Designing a minibinder for a MarR family transcriptional regulator

The target was a DNA-binding MarR family transcriptional regulator from Actinomycetes.

Target sequence: MELDNAVFHLLRRALQEHTANWQAQLPRMTKPQYAVLRAVYEHPGLEQAALGQLAAIDKATLASLLLRLEQRGLLLRTVDAGDRRRRLLQLTDEGRATLEQAAPVADSVDSAMLERLHLHERDQLRQLLGKLTAPPESAPEAESPGTRH

Starting binder sequence: QDYFFTEEGDRAFGAALRQAAREVAARYGSYNDTDAFWKIFQKIYGEKLSLKEFMQILGVDTKDELVDFMKAVARE

Predicted complex (target, then binder):
Amino acid sequence: MELDNAVFHLLRRALQEHTANWQAQLPRMTKPQYAVLRAVYEHPGLEQAALGQLAAIDKATLASLLLRLEQRGLLLRTVDAGDRRRRLLQLTDEGRATLEQAAPVADSVDSAMLERLHLHERDQLRQLLGKLTAPPESAPEAESPGTRH
Amino acid sequence: QDYFFTEEGDRAFGAALRQAAREVAARYGSYNDTDAFWKIFQKIYGEKLSLKEFMQILGVDTKDELVDFMKAVARE
Repeated sequence: MELDNAVFHLLRRALQEHTANWQAQLPRMTKPQYAVLRAVYEHPGLEQAALGQLAAIDKATLASLLLRLEQRGLLLRTVDAGDRRRRLLQLTDEGRATLEQAAPVADSVDSAMLERLHLHERDQLRQLLGKLTAPPESAPEAESPGTRH
Repeated sequence: QDYFFTEEGDRAFGAALRQAAREVAARYGSYNDTDAFWKIFQKIYGEKLSLKEFMQILGVDTKDELVDFMKAVARE
């Protein structure tokens, strides 16, 4: 099979273009930073331990990312009074305002690439990627199409 | 401090944490030496941090939590 027909090569190319478009439109916010702000906005009081899975960011990388967002005044980490092992996350007013300004631009970056597809193809792509990324025991009989990277 | 912040920078920080955690286990046969973790990380990453600052960045308050953090990131 030629390289330009390999599914994971095509995915790599799509993500590279998306990242380039993102950086052009949102030069002051990385995709992982946006994912973190979004997750904390949608889940007030989210534990730091749970954030990594929700945002698809490994624990070690997340530590740096949270430091940077705190230094920018966009989120706060607090220790749970009832369980000091829990770190709870909240957006600041600046974090909420920053996310609200970024969200329509982020949606536009996504839409600009997805417009190459008909609406039913966009839905189909979402469903197929959902199957591909689901844990095997929770996916409806999906098998990995190949070796993971 | 380094406000040059990128996805690559966050991954490099994470890689330094994983490498330091694995080195503690390799040198000492366990993850119990939390001072070694902190010192090795600083050497790899190239920035000085107080232990308090280091633990705050990682979201941990106690030595036991720091040991658990090392175990978790060493498996990544």

Every structure and every verdict on binding here came from a computed prediction, and none from a measurement.

The first design made the replacement G14->A in the starting binder, and the model said it strengthened the interface. Glycine 14, in the binder's first helix, had only grazed target A60 and T61, whereas alanine packed against both. Binder G9 also gained a backbone hydrogen bond to target R68. The added methyl group probably filled a small gap, and may have steadied the helix. This design became the baseline, the best so far and the one on which further replacements were made.

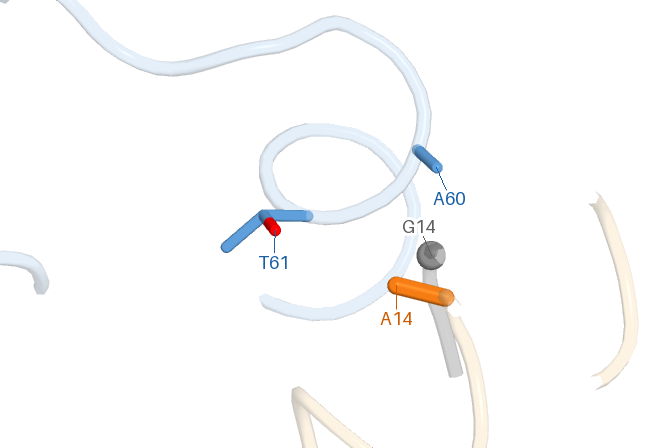
G14->A is shown with the old residue in gray, the new side chain in orange, and target A60 and T61 in blue. Only one of the repeated predictions is pictured each time, with dashes for its possible hydrogen bonds; a bond that most other predictions lack is treated as absent in the text.

Per the model, F69->I probably impaired recognition of the target severely. The phenylalanine, in the binder's fourth helix, had rested against target K59. With isoleucine, the model could not place the binder reliably, so there were no new contacts to inspect. A shorter, branched side chain may have been unable to fill the space of the aromatic ring. F69 was kept.

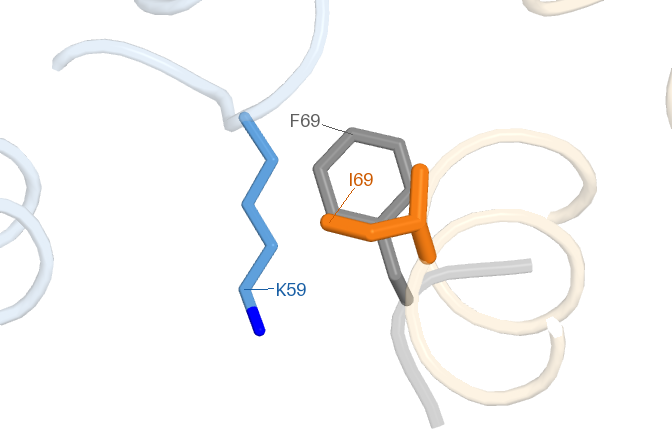
F69->I is shown beside target K59.

Carrying F5->D, the binder was predicted to bind more strongly than the baseline. In the loop before the binder's first helix, phenylalanine had packed against target R72, while aspartate only brushed target Q33, R68 and R72. A backbone hydrogen bond to target R68 moved from binder G9 to F4. A negative charge plausibly suited the nearby arginines, though such light contacts did not establish the cause. D5 joined the baseline.

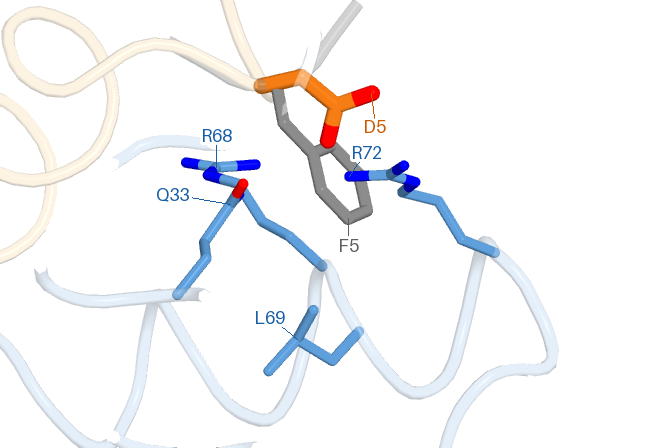
F5->D is shown with target Q33, R68, L69 and R72.

The model said V73->T weakened the interface. Valine, in the binder's fourth helix, had packed against target K59 and A60, but threonine kept only a faint contact with A60. Binder A14 lost its packing with target T61, binder R18 its packing with target A60, and binder E76 its hydrogen bond to the backbone of target K59. Threonine is about the size of valine, so trading a methyl for a polar hydroxyl was the likely problem. V73 stayed.

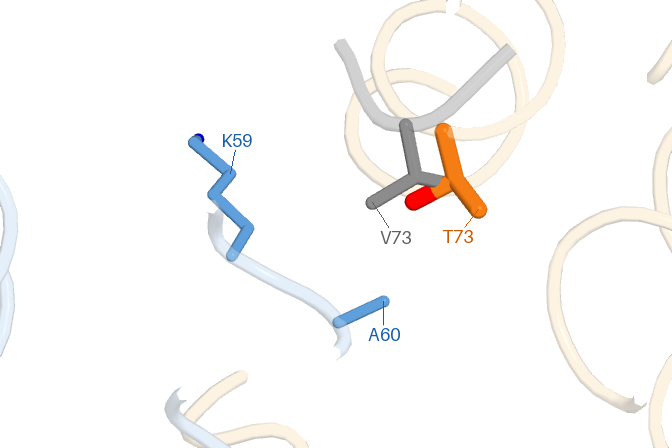
V73->T is shown next to target K59 and A60.

Per the model, L58->Q probably enhanced recognition of the target. Leucine, in the binder's third helix, had made a backbone hydrogen bond to target Q48. Glutamine kept it, packed against target A63 and hydrogen-bonded to that residue's backbone, which a leucine side chain cannot do. Binder F13 and L49 also settled against target L67, and binder F69 against target A63. The amide seemed to help seat the surrounding hydrophobic groups. Q58 was carried forward.

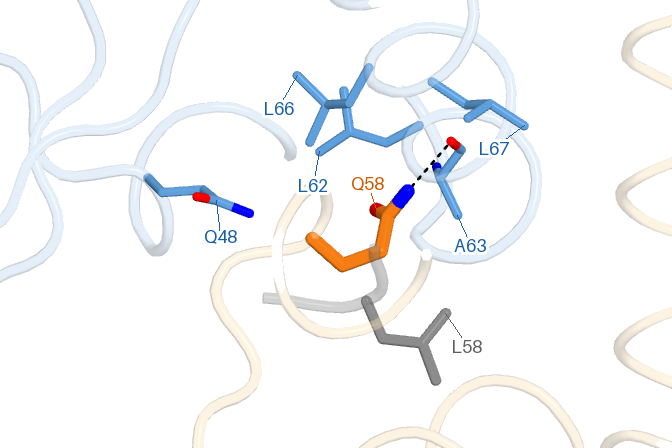
L58->Q is shown among target Q48, L62, A63, L66 and L67.

With A14->P, the binder was predicted to be far weaker than the baseline. Proline packed against target A60 and T61 as alanine had, but contacts earlier in the helix changed. Binder D10 gave up its hydrogen bond and packing with target S64 in favor of target T30, and binder E7 came away from target P32. Proline lacks the backbone NH that a helix uses for hydrogen bonding, so it probably distorted this stretch. A14 remained.

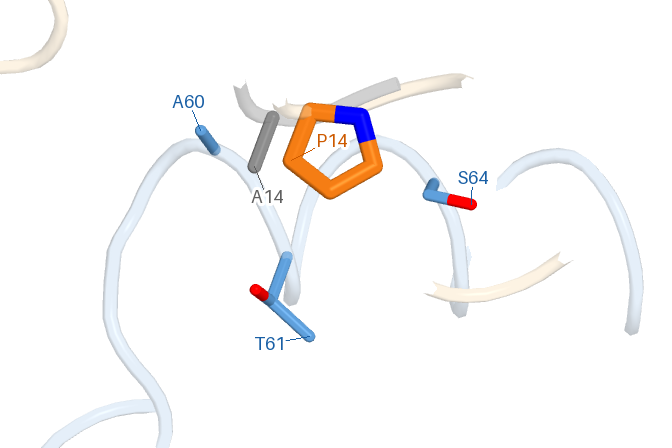
A14->P is shown with target A60, T61 and S64.

The model said E7->R + L17->K greatly weakened the interface. In the binder's first helix, E7 had lain against target T30 and P32, and L17 against target A60. The new design had no dependable bound arrangement. Arginine may have been unwelcome near target K31, or lysine may have brought charge into a nonpolar contact, but neither replacement was tested alone. Both were dropped.

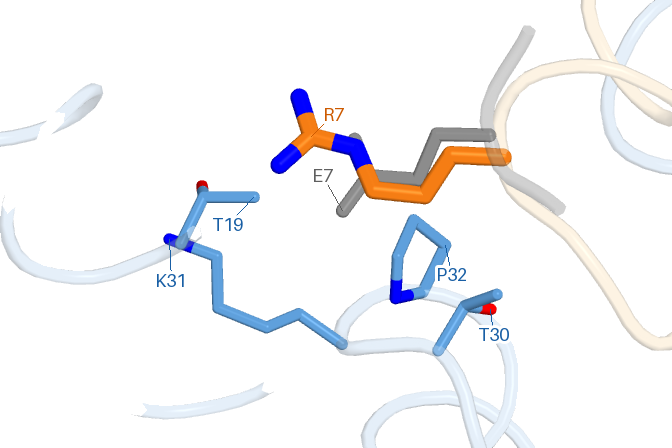
E7->R is shown near target T19, T30, K31 and P32, with the variant laid onto the earlier design's pose.

Per the model, F4->A probably left recognition of the target intact. This residue in the binder's opening loop packed against target R68 as either phenylalanine or alanine. The ring therefore appeared dispensable, a reminder that a large side chain can touch the target without contributing much. With no gain predicted, the baseline kept F4.

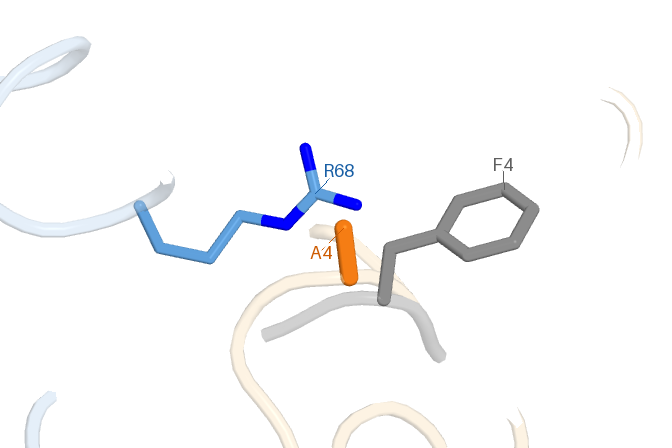
F4->A is shown beside target R68.

Carrying Q56->R + D61->Y, the binder was expected to be stronger than the baseline. In the binder's third helix, Q56 had made a backbone hydrogen bond to target R77, whereas arginine formed a salt bridge with target E70. In the following loop, D61 had skimmed target R77 and R87, and tyrosine skimmed target R77 and V79. Binder I57 gained packing with target L66. Binder Q58 now hydrogen-bonded to target Q48 through its side chain instead of its backbone, which bonded to target R77. The new charge pair was an appealing explanation, but this design alone could not separate the replacements. Both entered the baseline.

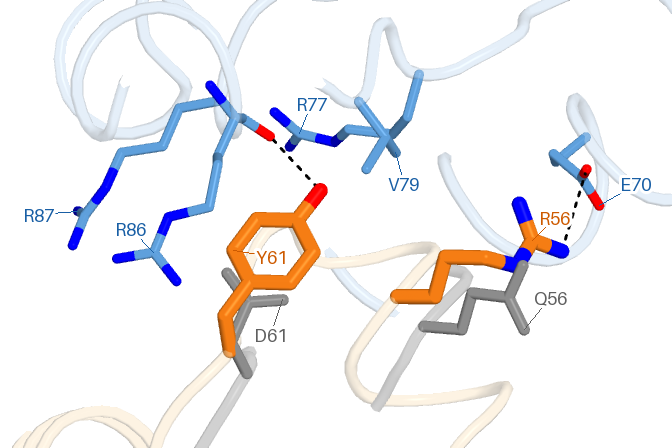
Q56->R + D61->Y is shown with target E70, R77, V79, R86 and R87.

The model said the reversal Q58->L weakened the interface. Binder Q58 had hydrogen-bonded to target Q48, A63 and R77, while leucine made only glancing contact with them. Binder Y45 lost its hydrogen bond to target R68, and binder F54 and I57 lost their packing with target A63 and L66, respectively. Binder R56 also ended up near the like charge of target R77. Comparisons in both directions now supported glutamine as a polar anchor, and it was retained.

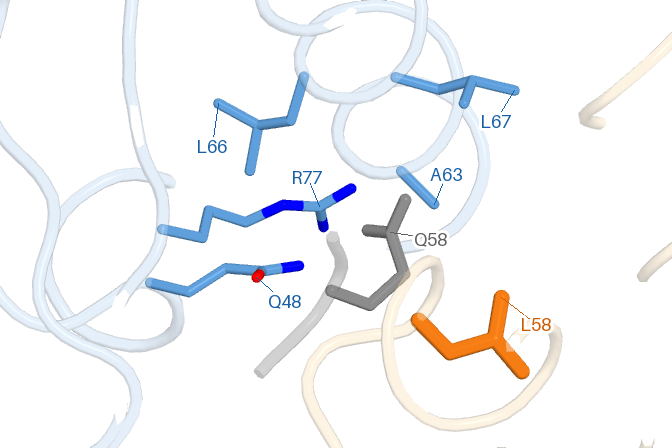
Q58->L is shown among target Q48, A63, L66, L67 and R77.

Per the model, D2->L + F4->L probably made no real difference to recognition. In the binder's opening loop, position 2 had no lasting target contact before or after, and position 4 only grazed target R68 with either side chain. The leucines apparently found little to pack against, and neither was adopted.

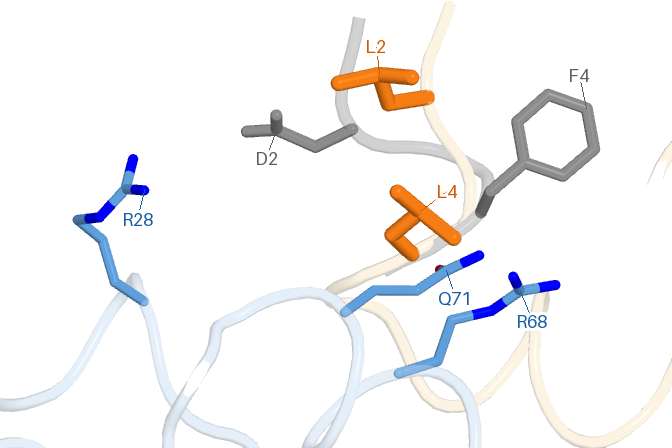
D2->L + F4->L is shown with target R28, R68 and Q71.

With F54->I, predicted binding fell far below that of the baseline. The phenylalanine, in the binder's third helix, had packed against target A63, and the isoleucine design yielded no trustworthy complex. As at binder position 69, being hydrophobic was not enough. The ring may have supported the binder's own fold as well as the interface, though the contacts could not confirm this. F54 was kept.

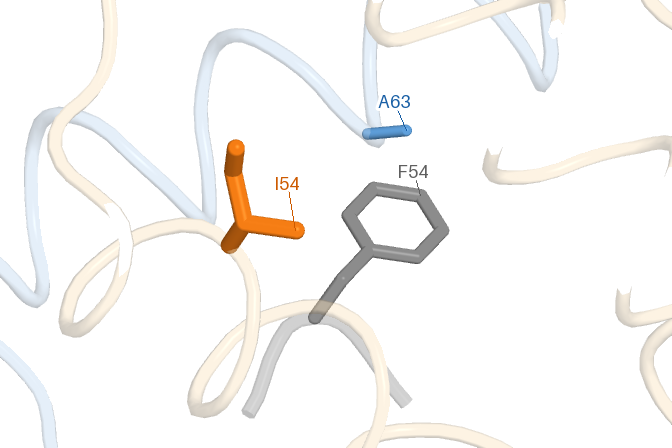
F54->I is shown beside target A63, with the variant superimposed on the earlier design's pose.

The model said A72->E left the interface about as strong as before. Alanine, in the binder's fourth helix, had packed against target K59, and glutamate preserved that contact while adding a salt bridge to the same lysine. Elsewhere, binder E53 came close to target E70, another negative charge. That repulsion, or the cost of drawing charged groups out of water, may have offset the bridge. A72 stayed.

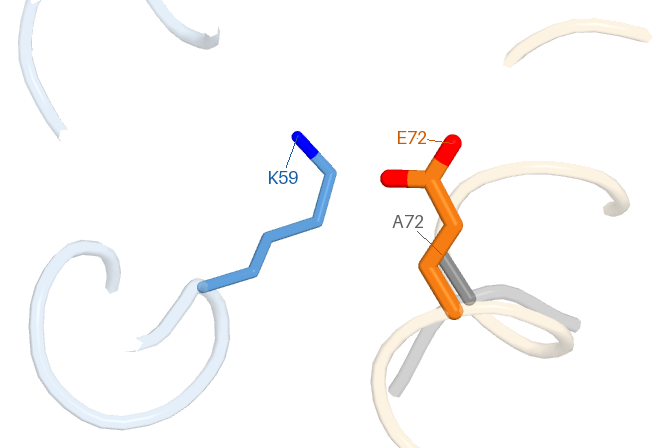
A72->E is shown next to target K59.

Per the model, Y61->D probably left recognition intact. Tyrosine in this binder loop had lightly touched target R77 and V79. Aspartate formed a salt bridge with target R87, while binder Q58 lost its hydrogen bond to target Q48. Because this design kept R56 and fared about as well without the tyrosine, Q56->R was the likely source of the earlier joint gain. The baseline retained Y61.

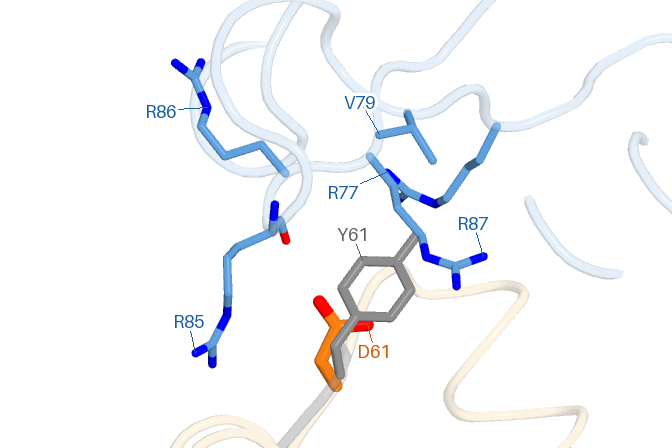
Y61->D is shown with target R77, V79, R85, R86 and R87.

Carrying Y45->E, the binder was predicted to be much weaker than the baseline. Tyrosine, in the binder's second helix, had hydrogen-bonded to target R68. Glutamate might seem a natural partner for arginine, yet the model found no convincing way to dock this design. The shorter side chain may have lacked the reach, or the loss of the ring may have unsettled the binder's packing. Y45 remained.

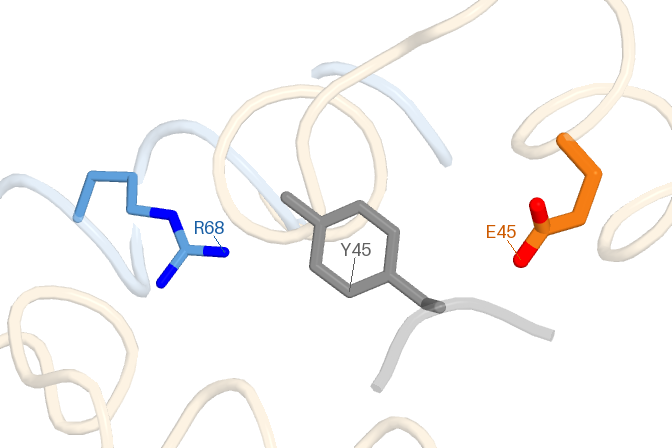
Y45->E is shown near target R68, with the variant placed on the earlier design's pose.

The model said D2->Y left the interface intact. Neither aspartate nor tyrosine at this position in the binder's opening loop held a steady contact with the target, in keeping with what leucine had shown there. The replacement was not carried forward.

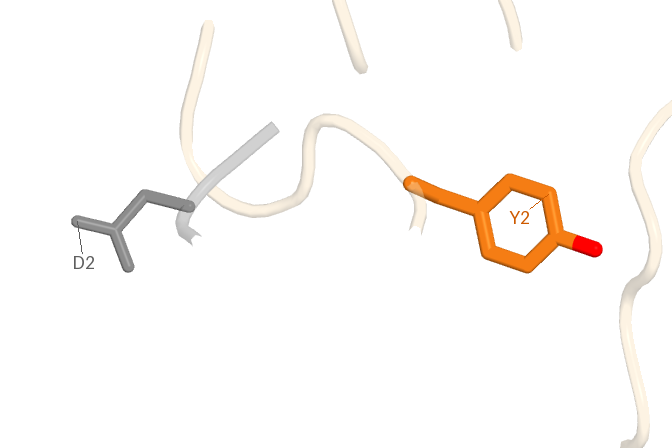
D2->Y is shown with the old binder laid onto the new pose and no target residue close enough to draw.

The best design overall carried F5->D + G14->A + Q56->R + L58->Q + D61->Y. It was predicted to bind far better than the starting binder, and its interface was modelled with confidence.

Final binder sequence: QDYFDTEEGDRAFAAALRQAAREVAARYGSYNDTDAFWKIFQKIYGEKLSLKEFMRIQGVYTKDELVDFMKAVARE

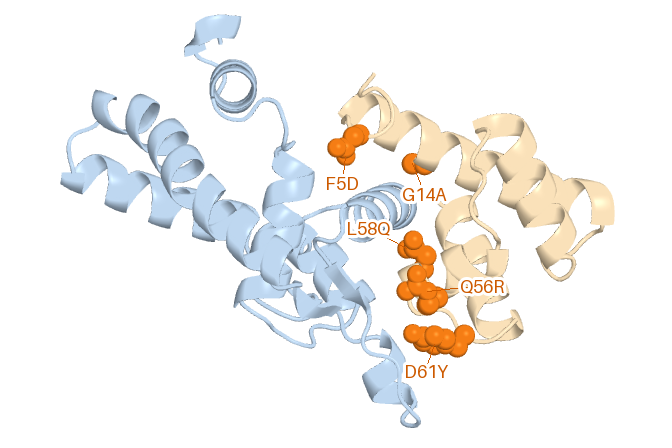
The whole final complex is shown with the target in pale blue, the binder in pale orange, and the side chains that differ from the start as orange spheres.

For this target, the predictions favored close nonpolar packing along the helix that includes target K59, A60, A63 and L67. Binder F13, F54 and F69 gathered around target A63, and positions 54 and 69 both preferred the aromatic ring to isoleucine. Near target A60, the favored binder residues were a small alanine at 14 and a nonpolar valine at 73. Binder L17, L49 and I57 extended this surface, although none was tested alone.

Around that packing, the predictions favored well-placed polar groups on the binder: glutamine at 58 for target Q48 and the A63 backbone, tyrosine at 45 for target R68, and probably arginine at 56 for target E70. They also favored aspartate at 5, which in the final model hydrogen-bonded to target Q33 and formed a salt bridge with target R72. Binder positions 2, 4, 61 and 72 tolerated the replacements tried, and extra salt bridges from 61 or 72 brought no predicted gain. The changes to avoid, according to the model, were proline at 14, isoleucine at 54 or 69, threonine at 73, leucine at 58, glutamate at 45, and the combination of arginine at 7 with lysine at 17.